Mutations in a nanobody designed against a DUF2846 domain-containing protein

The target is a DUF2846 domain-containing protein from Herbaspirillum robiniae.

Target sequence: MHDDEHEDEAKALTPAPEGFGYLYITRPYAQQRSVKAKLFVNDVFLAELGPKSFARIKIRQGVYRIKITAEKTEDVFISVGMKKETFLEYQIAEHFFSTEPSIKLVSKERAKESMQPLDMVVSRND

Starting nanobody, numbered sequentially along the chain: QVQLVESGGGLVQAGGSLRLSCAASGSISSLDLVGWYRQAPGKQRELVAAILEGGDTGYADSVKGRFTLSRDNAKNTVYLQMNSLKPEDTAVYYCNVNYEGRYWGQGTQVTVSS

Computed backbone of the complex, before any changes:
Amino acid sequence: MHDDEHEDEAKALTPAPEGFGYLYITRPYAQQRSVKAKLFVNDVFLAELGPKSFARIKIRQGVYRIKITAEKTEDVFISVGMKKETFLEYQIAEHFFSTEPSIKLVSKERAKESMQPLDMVVSRND
Amino acid sequence: QVQLVESGGGLVQAGGSLRLSCAASGSISSLDLVGWYRQAPGKQRELVAAILEGGDTGYADSVKGRFTLSRDNAKNTVYLQMNSLKPEDTAVYYCNVNYEGRYWGQGTQVTVSS
Repeated sequence: MHDDEHEDEAKALTPAPEGFGYLYITRPYAQQRSVKAKLFVNDVFLAELGPKSFARIKIRQGVYRIKITAEKTEDVFISVGMKKETFLEYQIAEHFFSTEPSIKLVSKERAKESMQPLDMVVSRND
Repeated sequence: QVQLVESGGGLVQAGGSLRLSCAASGSISSLDLVGWYRQAPGKQRELVAAILEGGDTGYADSVKGRFTLSRDNAKNTVYLQMNSLKPEDTAVYYCNVNYEGRYWGQGTQVTVSS
């Protein structure tokens, strides 16, 4: 399900409200078109990422474990709130007989550019 | 391009200690965002610990209080001090950097005997 109401504001990188930061997760690739990956923050399910989509999570400052699960699971630790915005890029890379997920921290500039053609997904527990 | 080389693995008795090193070279601007993962035979690779942007650290629940990250910026090296080791810590340990690219080391074996 897409969040058309907040998409333009999110793509403009409108700052988070006082006391919060934003975590952005993009999946800017068309690979594995039928696969929706589940996004968890500290084991709480918050969003599904289809191909060519992104999520924005409003979250308090802290250290978090980000987990994204499809056929395989990929996870990282991140810190939110030190910069007020944290940008992750998720990909399910295709190999000959397998897939390889990755989560990468990316720059604000790369993330803003990547988000332009993407659909924003609805997130739980805003 | 970034190259990562792990070292410091070995065989140790339960309750013992090891210090792993992850030496980075090439076009690396910071030792922030260096993570440690481990993979035991027949299991998925799992996140162990990471140095984060701003110098914060994260630890998996299974290793909190036993493992400690540190770094030496002059040597471009991150250390994982592993204390109170248990047989379930047996795995190949990998470091990686996940900024502007995805770079992994070759891994170093840690074997904890009971």

All structures and binding effects described here are predicted by computation, and none has been measured.

Step 1 mutates the binder's Tyr59 to Trp in CDR2 and Gly101 to Ser in CDR3. In the parent, here the starting design, Tyr59 grazes the target's Phe77, and Gly101 grazes its Lys104. The variant is predicted to perform far worse against the target than the parent. It has no reliable binding pose, and the contacts cannot show whether the larger ring or the loss of a flexible glycine is responsible.

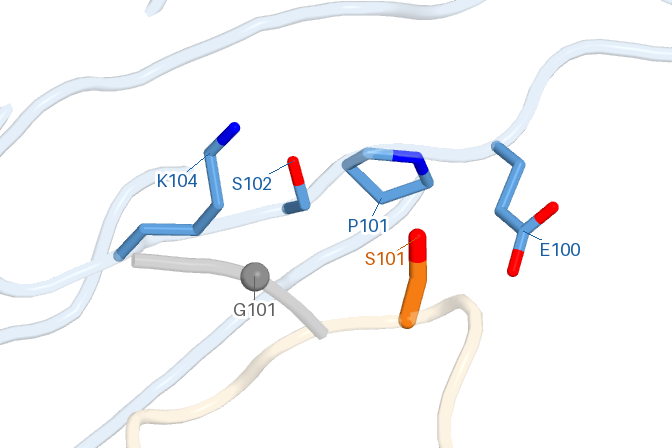
Gly101 to Ser overlaid on the parent's pose, with the old residue in gray, the new one in orange and the target's Glu100, Pro101, Ser102 and Lys104 in blue. Dashes in these pictures mark polar contacts in a single prediction; the description keeps to bonds found in a majority of the models.

Step 2 changes Gly58 to Gln in CDR2, where the glycine lies lightly against the target's Val63 and Phe77. The mutant is classified as strongly affinity-reducing in the prediction. The nanobody adopts a different pose, in which Gln58 only brushes Val63. Glycine has no side chain, so a likely reading is that the original arrangement leaves too little room for one of this size.

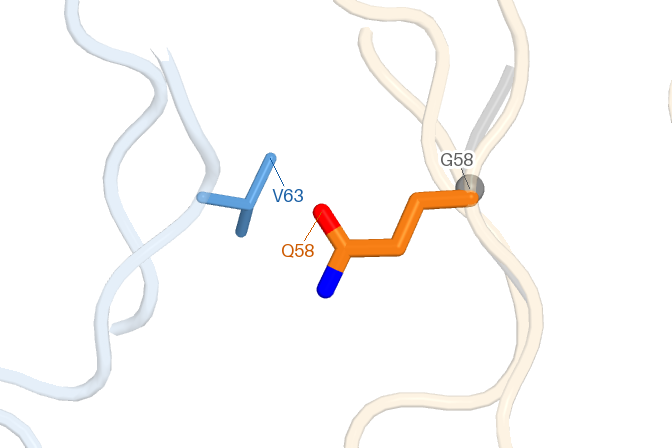
Gly58 to Gln beside the target's Val63, with the parent overlaid on the new pose.

Step 3 changes Asn98 to Gly in CDR3. The asparagine hydrogen-bonds to the backbone of the target's Ile103, rests against Lys104 and forms a main-chain hydrogen bond with Leu105. The computed effect on binding is highly unfavorable, and no dependable complex emerges. Removing the amide side chain and loosening the backbone probably weakens the attachment of CDR3 to this target strand.

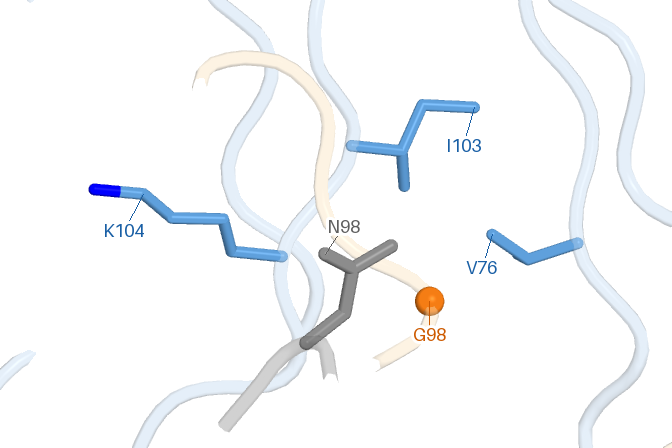
Asn98 to Gly overlaid on the parent's pose, near the target's Val76, Ile103 and Lys104.

Step 4 combines Gly58 to His with Tyr99 to Arg. Gly58 lies at the edge of the target's Val63 and Phe77, while Tyr99, in CDR3, sits against its Leu105 and Val106. With both mutations, the binder is expected to hold the target much less firmly. Its placement becomes uncertain. Histidine may crowd position 58, and arginine brings a charge to a hydrophobic contact, but the two effects cannot be separated.

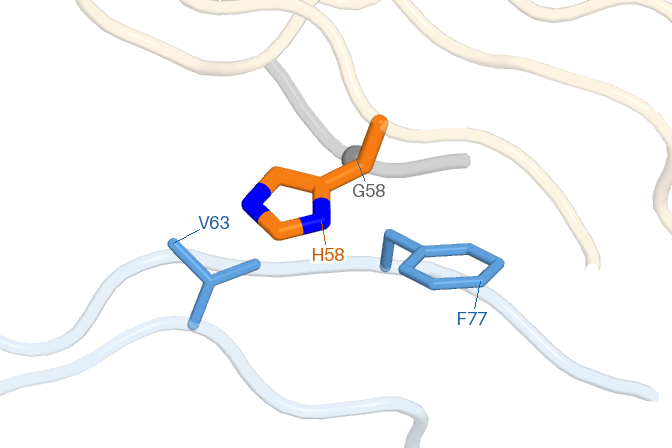
Gly58 to His, with the target's Val63 and Phe77.

Step 5 changes Thr57 to Phe, at a CDR2 position that makes only marginal contact with the target's Val63. The variant is predicted to perform on par with the parent. Phe57 makes the same faint contact, which suggests that this side chain lies largely outside the interface, where added bulk earns nothing. The parent keeps its threonine.

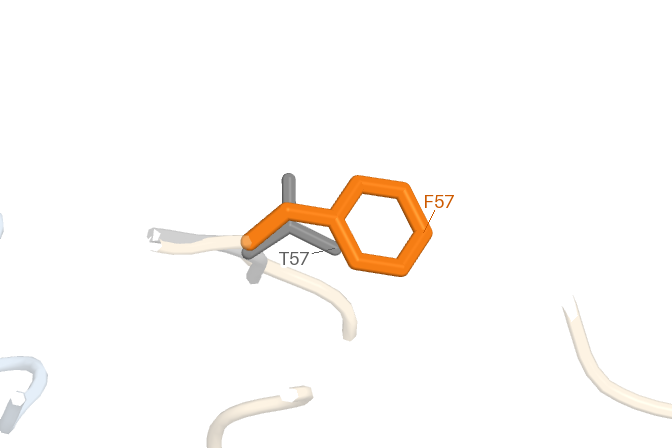
Thr57 to Phe, with no target residue near enough to be drawn.

Step 6 changes the binder's Glu100 to Arg in CDR3, where the glutamate just reaches the target's Leu105. The prediction classifies this mutant as affinity-reducing. Arg100 finds no stable partner, and Tyr99 loses its contact with Leu105, although the binder's Asn98 and Arg102 gain hydrogen bonds to the backbone of Leu105 and Ile103, respectively. Reversing the charge may be costly because this part of the target carries the positive Lys104 and Arg110.

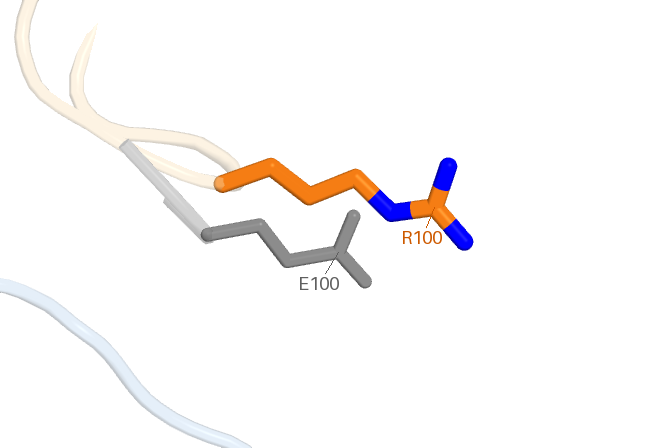
Glu100 to Arg in the binder, with no target residue within drawing range.

Step 7 changes Gly58 to Tyr, again replacing the glycine that skims the target's Val63 and Phe77. Its predicted effect on binding is very unfavorable. The nanobody cannot be placed on the target with confidence. An aromatic ring might seem a natural partner for Phe77, but this result and the glutamine variant both point to a lack of space.

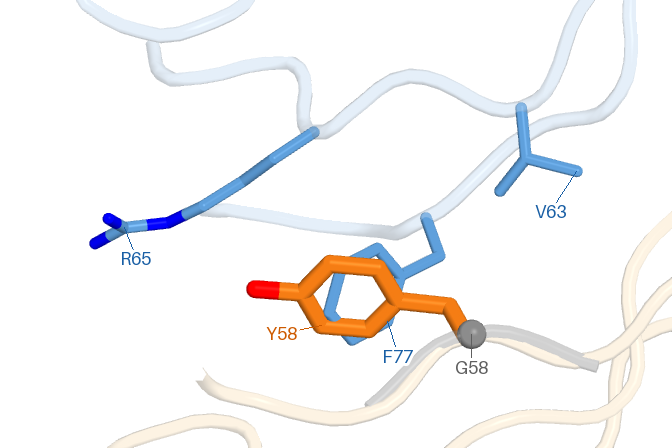
Gly58 to Tyr overlaid on the parent's pose, near the target's Val63, Arg65 and Phe77.

Step 8 pairs Gly58 to Met with Asn98 to Gln. The glycine borders the target's Val63 and Phe77, and the asparagine engages the strand from Ile103 to Leu105. The binder is modelled as holding the target far less firmly, with no well-defined pose. Glutamine keeps the amide but extends it by one carbon, which could misalign its hydrogen bond. Crowding by Met58 could equally explain the loss.

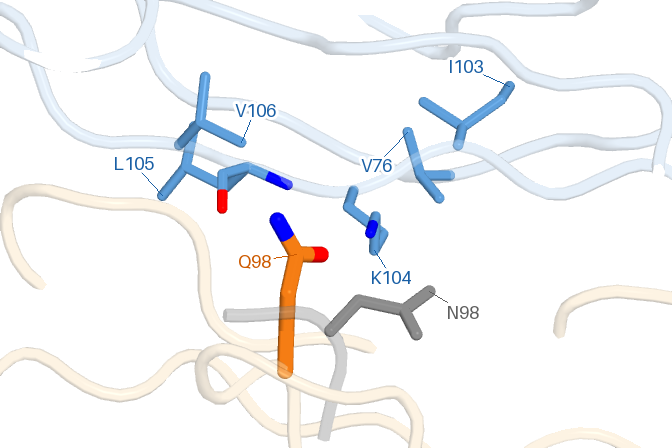
Asn98 to Gln overlaid on the parent's pose, near the target's Val76 and Ile103 to Val106.

Step 9 introduces Asn98 to Tyr and Arg102 to Pro, both in CDR3. Asn98 bonds to the backbone of the target's Ile103 and Leu105. Arg102 forms a salt bridge with the target's Glu74, hydrogen-bonds to the backbone of its Pro101 and leans on its Ser102. The variant is predicted to perform far worse than the parent, and its binding mode is unresolved. Either mutation could be responsible: tyrosine replaces a compact amide with a large ring, while proline removes the charge and restricts the loop.

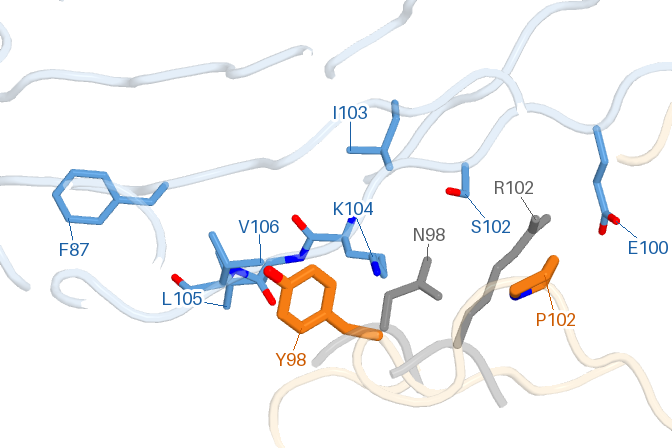
Asn98 to Tyr and Arg102 to Pro overlaid on the parent's pose, near the target's Phe87, Glu100 and Ser102 to Val106.

Step 10 changes Leu33 to Met in CDR1 and Tyr59 to Ile in CDR2. Leu33 rests on the target's Leu105, and Tyr59 grazes its Phe77. The computed classification is affinity-enhancing, and this double mutant becomes the parent. Met33 and Ile59 keep the same partners as their predecessors, so the contacts do not explain the gain. A better hydrophobic fit is possible, but neither mutation can be credited alone.

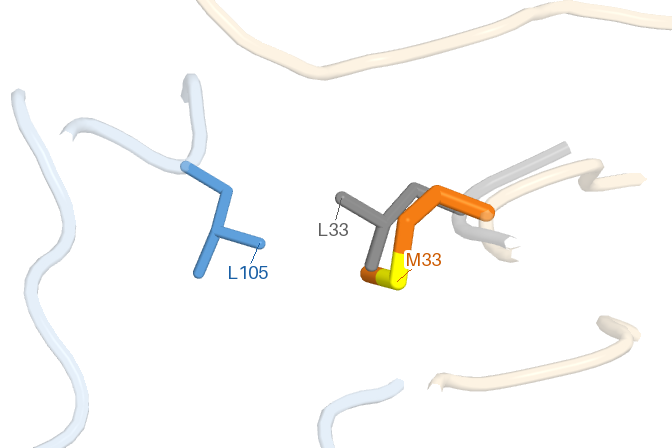
Leu33 to Met, with the target's Leu105.

Step 11 changes Gly101 to Asp, at the CDR3 position that lightly contacts the target's Lys104. The predicted effect on binding is favorable, and Asp101 is carried forward. The aspartate itself still only brushes Lys104, but the neighboring Glu100 of the binder now lies against the target's Val106 and makes a backbone-mediated hydrogen bond with Arg110. The added negative charge probably suits this basic region, and replacing glycine may also settle the loop.

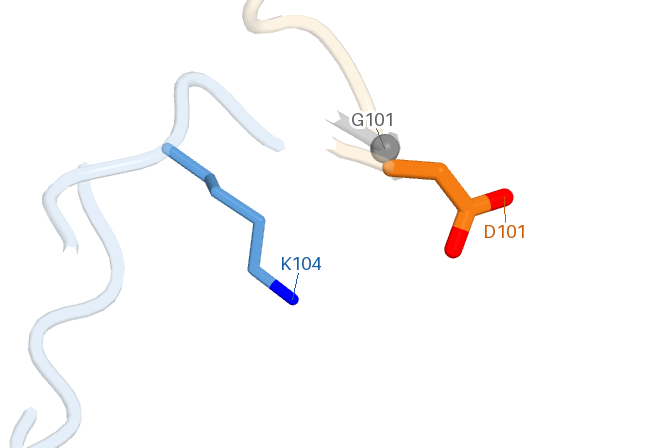
Gly101 to Asp, with the target's Lys104.

Step 12 combines Ile59 to Tyr with Tyr99 to Glu. In the parent, Ile59 just meets the target's Phe77, and Tyr99 lies against its Leu105. With this pair, the binder is expected to hold the target much less firmly. No trustworthy pose is found. The first mutation restores a starting residue, whereas the second puts a carboxylate at a hydrophobic contact and is the likelier cause, though this step does not isolate it.

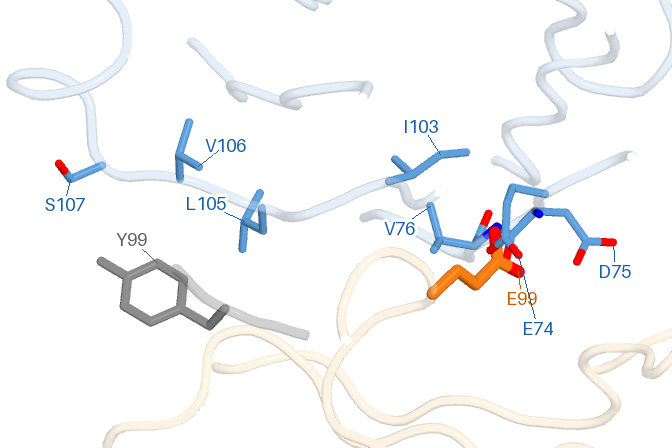
Tyr99 to Glu overlaid on the parent's pose, near target residues including Val76, Ile103, Leu105 and Val106.

Step 13 changes Asn98 to Asp and Asp101 to Ser. Asn98 bonds to the backbone of the target's Ile103 and Leu105 and contacts Lys104, which Asp101 also brushes. The variant is predicted to perform far worse than the parent and lacks a settled pose. Aspartate resembles asparagine in shape, but its side chain cannot donate a hydrogen bond to a backbone carbonyl. Serine also removes the charge near Lys104, so both mutations may contribute.

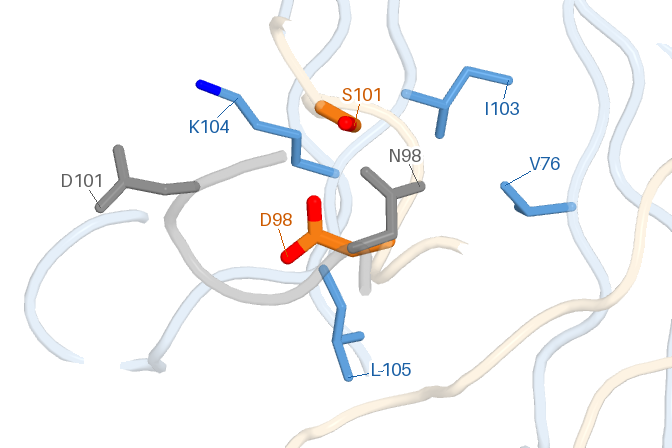
Asn98 to Asp and Asp101 to Ser overlaid on the parent's pose, near the target's Val76, Ile103, Lys104 and Leu105.

Step 14 changes Met33 to Ile, at the CDR1 contact with the target's Leu105. The mutant is predicted to be affinity-enhancing and becomes the parent. Ile33 keeps that contact, while Asp101 gains a salt bridge with the target's Lys104, and Asn98 trades its main-chain bond with Leu105 for a side-chain bond to the same residue's backbone. Hydrogen bonds from the binder's Asp56 to the target's Ser79, and from Arg102 to the backbone of the target's Pro101, are lost. The shorter, branched side chain may let CDR3 seat more favorably against the strand.

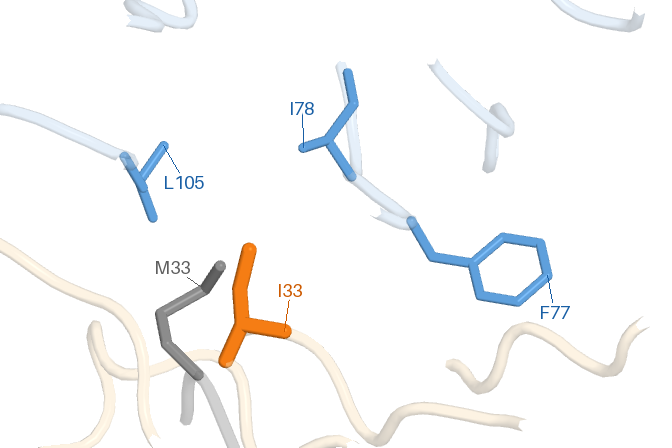
Met33 to Ile, with the target's Phe77, Ile78 and Leu105.

Step 15 makes Tyr99 to Glu alone, replacing a ring that now contacts the target's Leu105 and Val106. The computed effect on binding is strongly unfavorable, and the complex can no longer be modelled reliably. Although acidic residues suit binder positions 100 and 101, position 99 appears to need a side chain that covers nonpolar surface. This mutation could by itself account for the result of step 12.

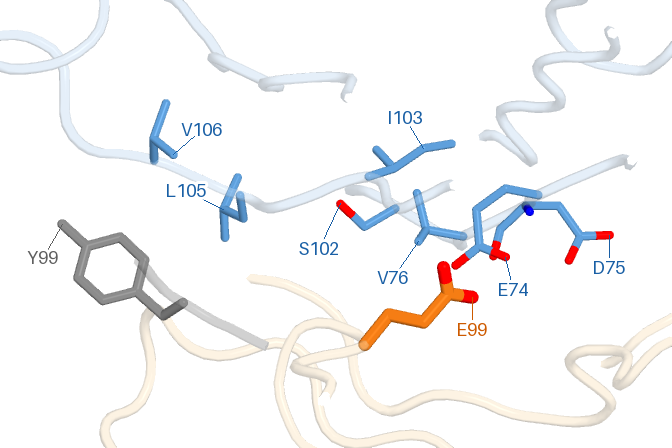
Tyr99 to Glu overlaid on the parent's pose, near the target's Glu74 to Val76, Ser102, Ile103, Leu105 and Val106.

Step 16 makes Ile59 to Tyr alone, where the isoleucine has only a glancing contact with the target's Phe77. The binder is predicted to hold the target about as firmly as before, and the parent keeps Ile59. Tyr59 touches Phe77 just as lightly, and the binder's Arg102 gains a contact with the target's Ser102. The result suggests that position 59 accepts either residue. It also hints that Met33 supplied the gain in step 10, although the surrounding sequence has since changed.

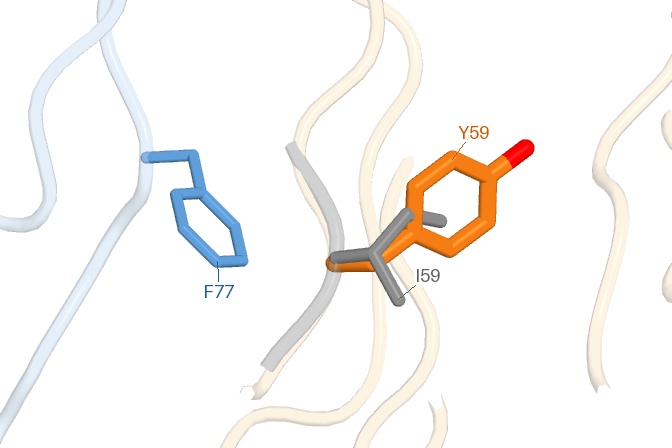
Ile59 to Tyr, with the target's Phe77.

The best design is the one from step 14, which differs from the start by Leu33 to Ile, Tyr59 to Ile and Gly101 to Asp. It is predicted to bind far better than the starting nanobody, through a confidently modelled interface.

Final sequence: QVQLVESGGGLVQAGGSLRLSCAASGSISSLDIVGWYRQAPGKQRELVAAILEGGDTGIADSVKGRFTLSRDNAKNTVYLQMNSLKPEDTAVYYCNVNYEDRYWGQGTQVTVSS

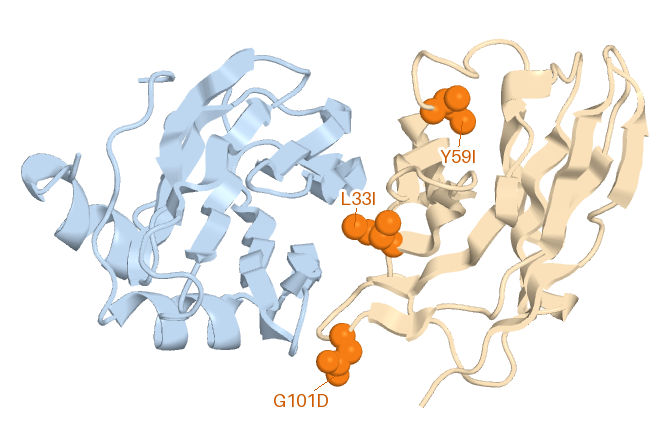
The final complex, with the target in pale blue, the binder in pale orange and the side chains that differ from the start as orange spheres.

The predictions favor a binder that engages two stretches of the target's strands. Along the target's Ile103 to Val106, they favor a branched hydrophobic residue, Ile33, against Leu105, and the aromatic Tyr99 over Leu105 and Val106. Asn98 supplies a short amide that bonds to the backbone of Ile103 and Leu105, and every variant that replaces it fares far worse, although only glycine is tested alone. The rest of CDR3 complements the target's charges: Glu100 pairs with Arg110 and hydrogen-bonds to Ser107, Asp101 pairs with Lys104, and Arg102 pairs with Glu74.

The second stretch centers on the target's Phe77, which is covered by the binder's nonpolar Leu47, Ala50 and Leu52. The framework adds hydrogen bonds from Tyr37 and Gln44 to the backbone of the target's Asp75 and Thr73, and a salt bridge from Arg45 to Glu74. None of these binder positions is mutated, so their importance is inferred from the modelled structure alone. Positions 57 and 59 are peripheral, tolerating Thr or Phe and Ile or Tyr, respectively. The predictions favor keeping glycine at 58 and asparagine at 98, and avoiding bulk at 58, a charged side chain at 99 and a positive charge at 100.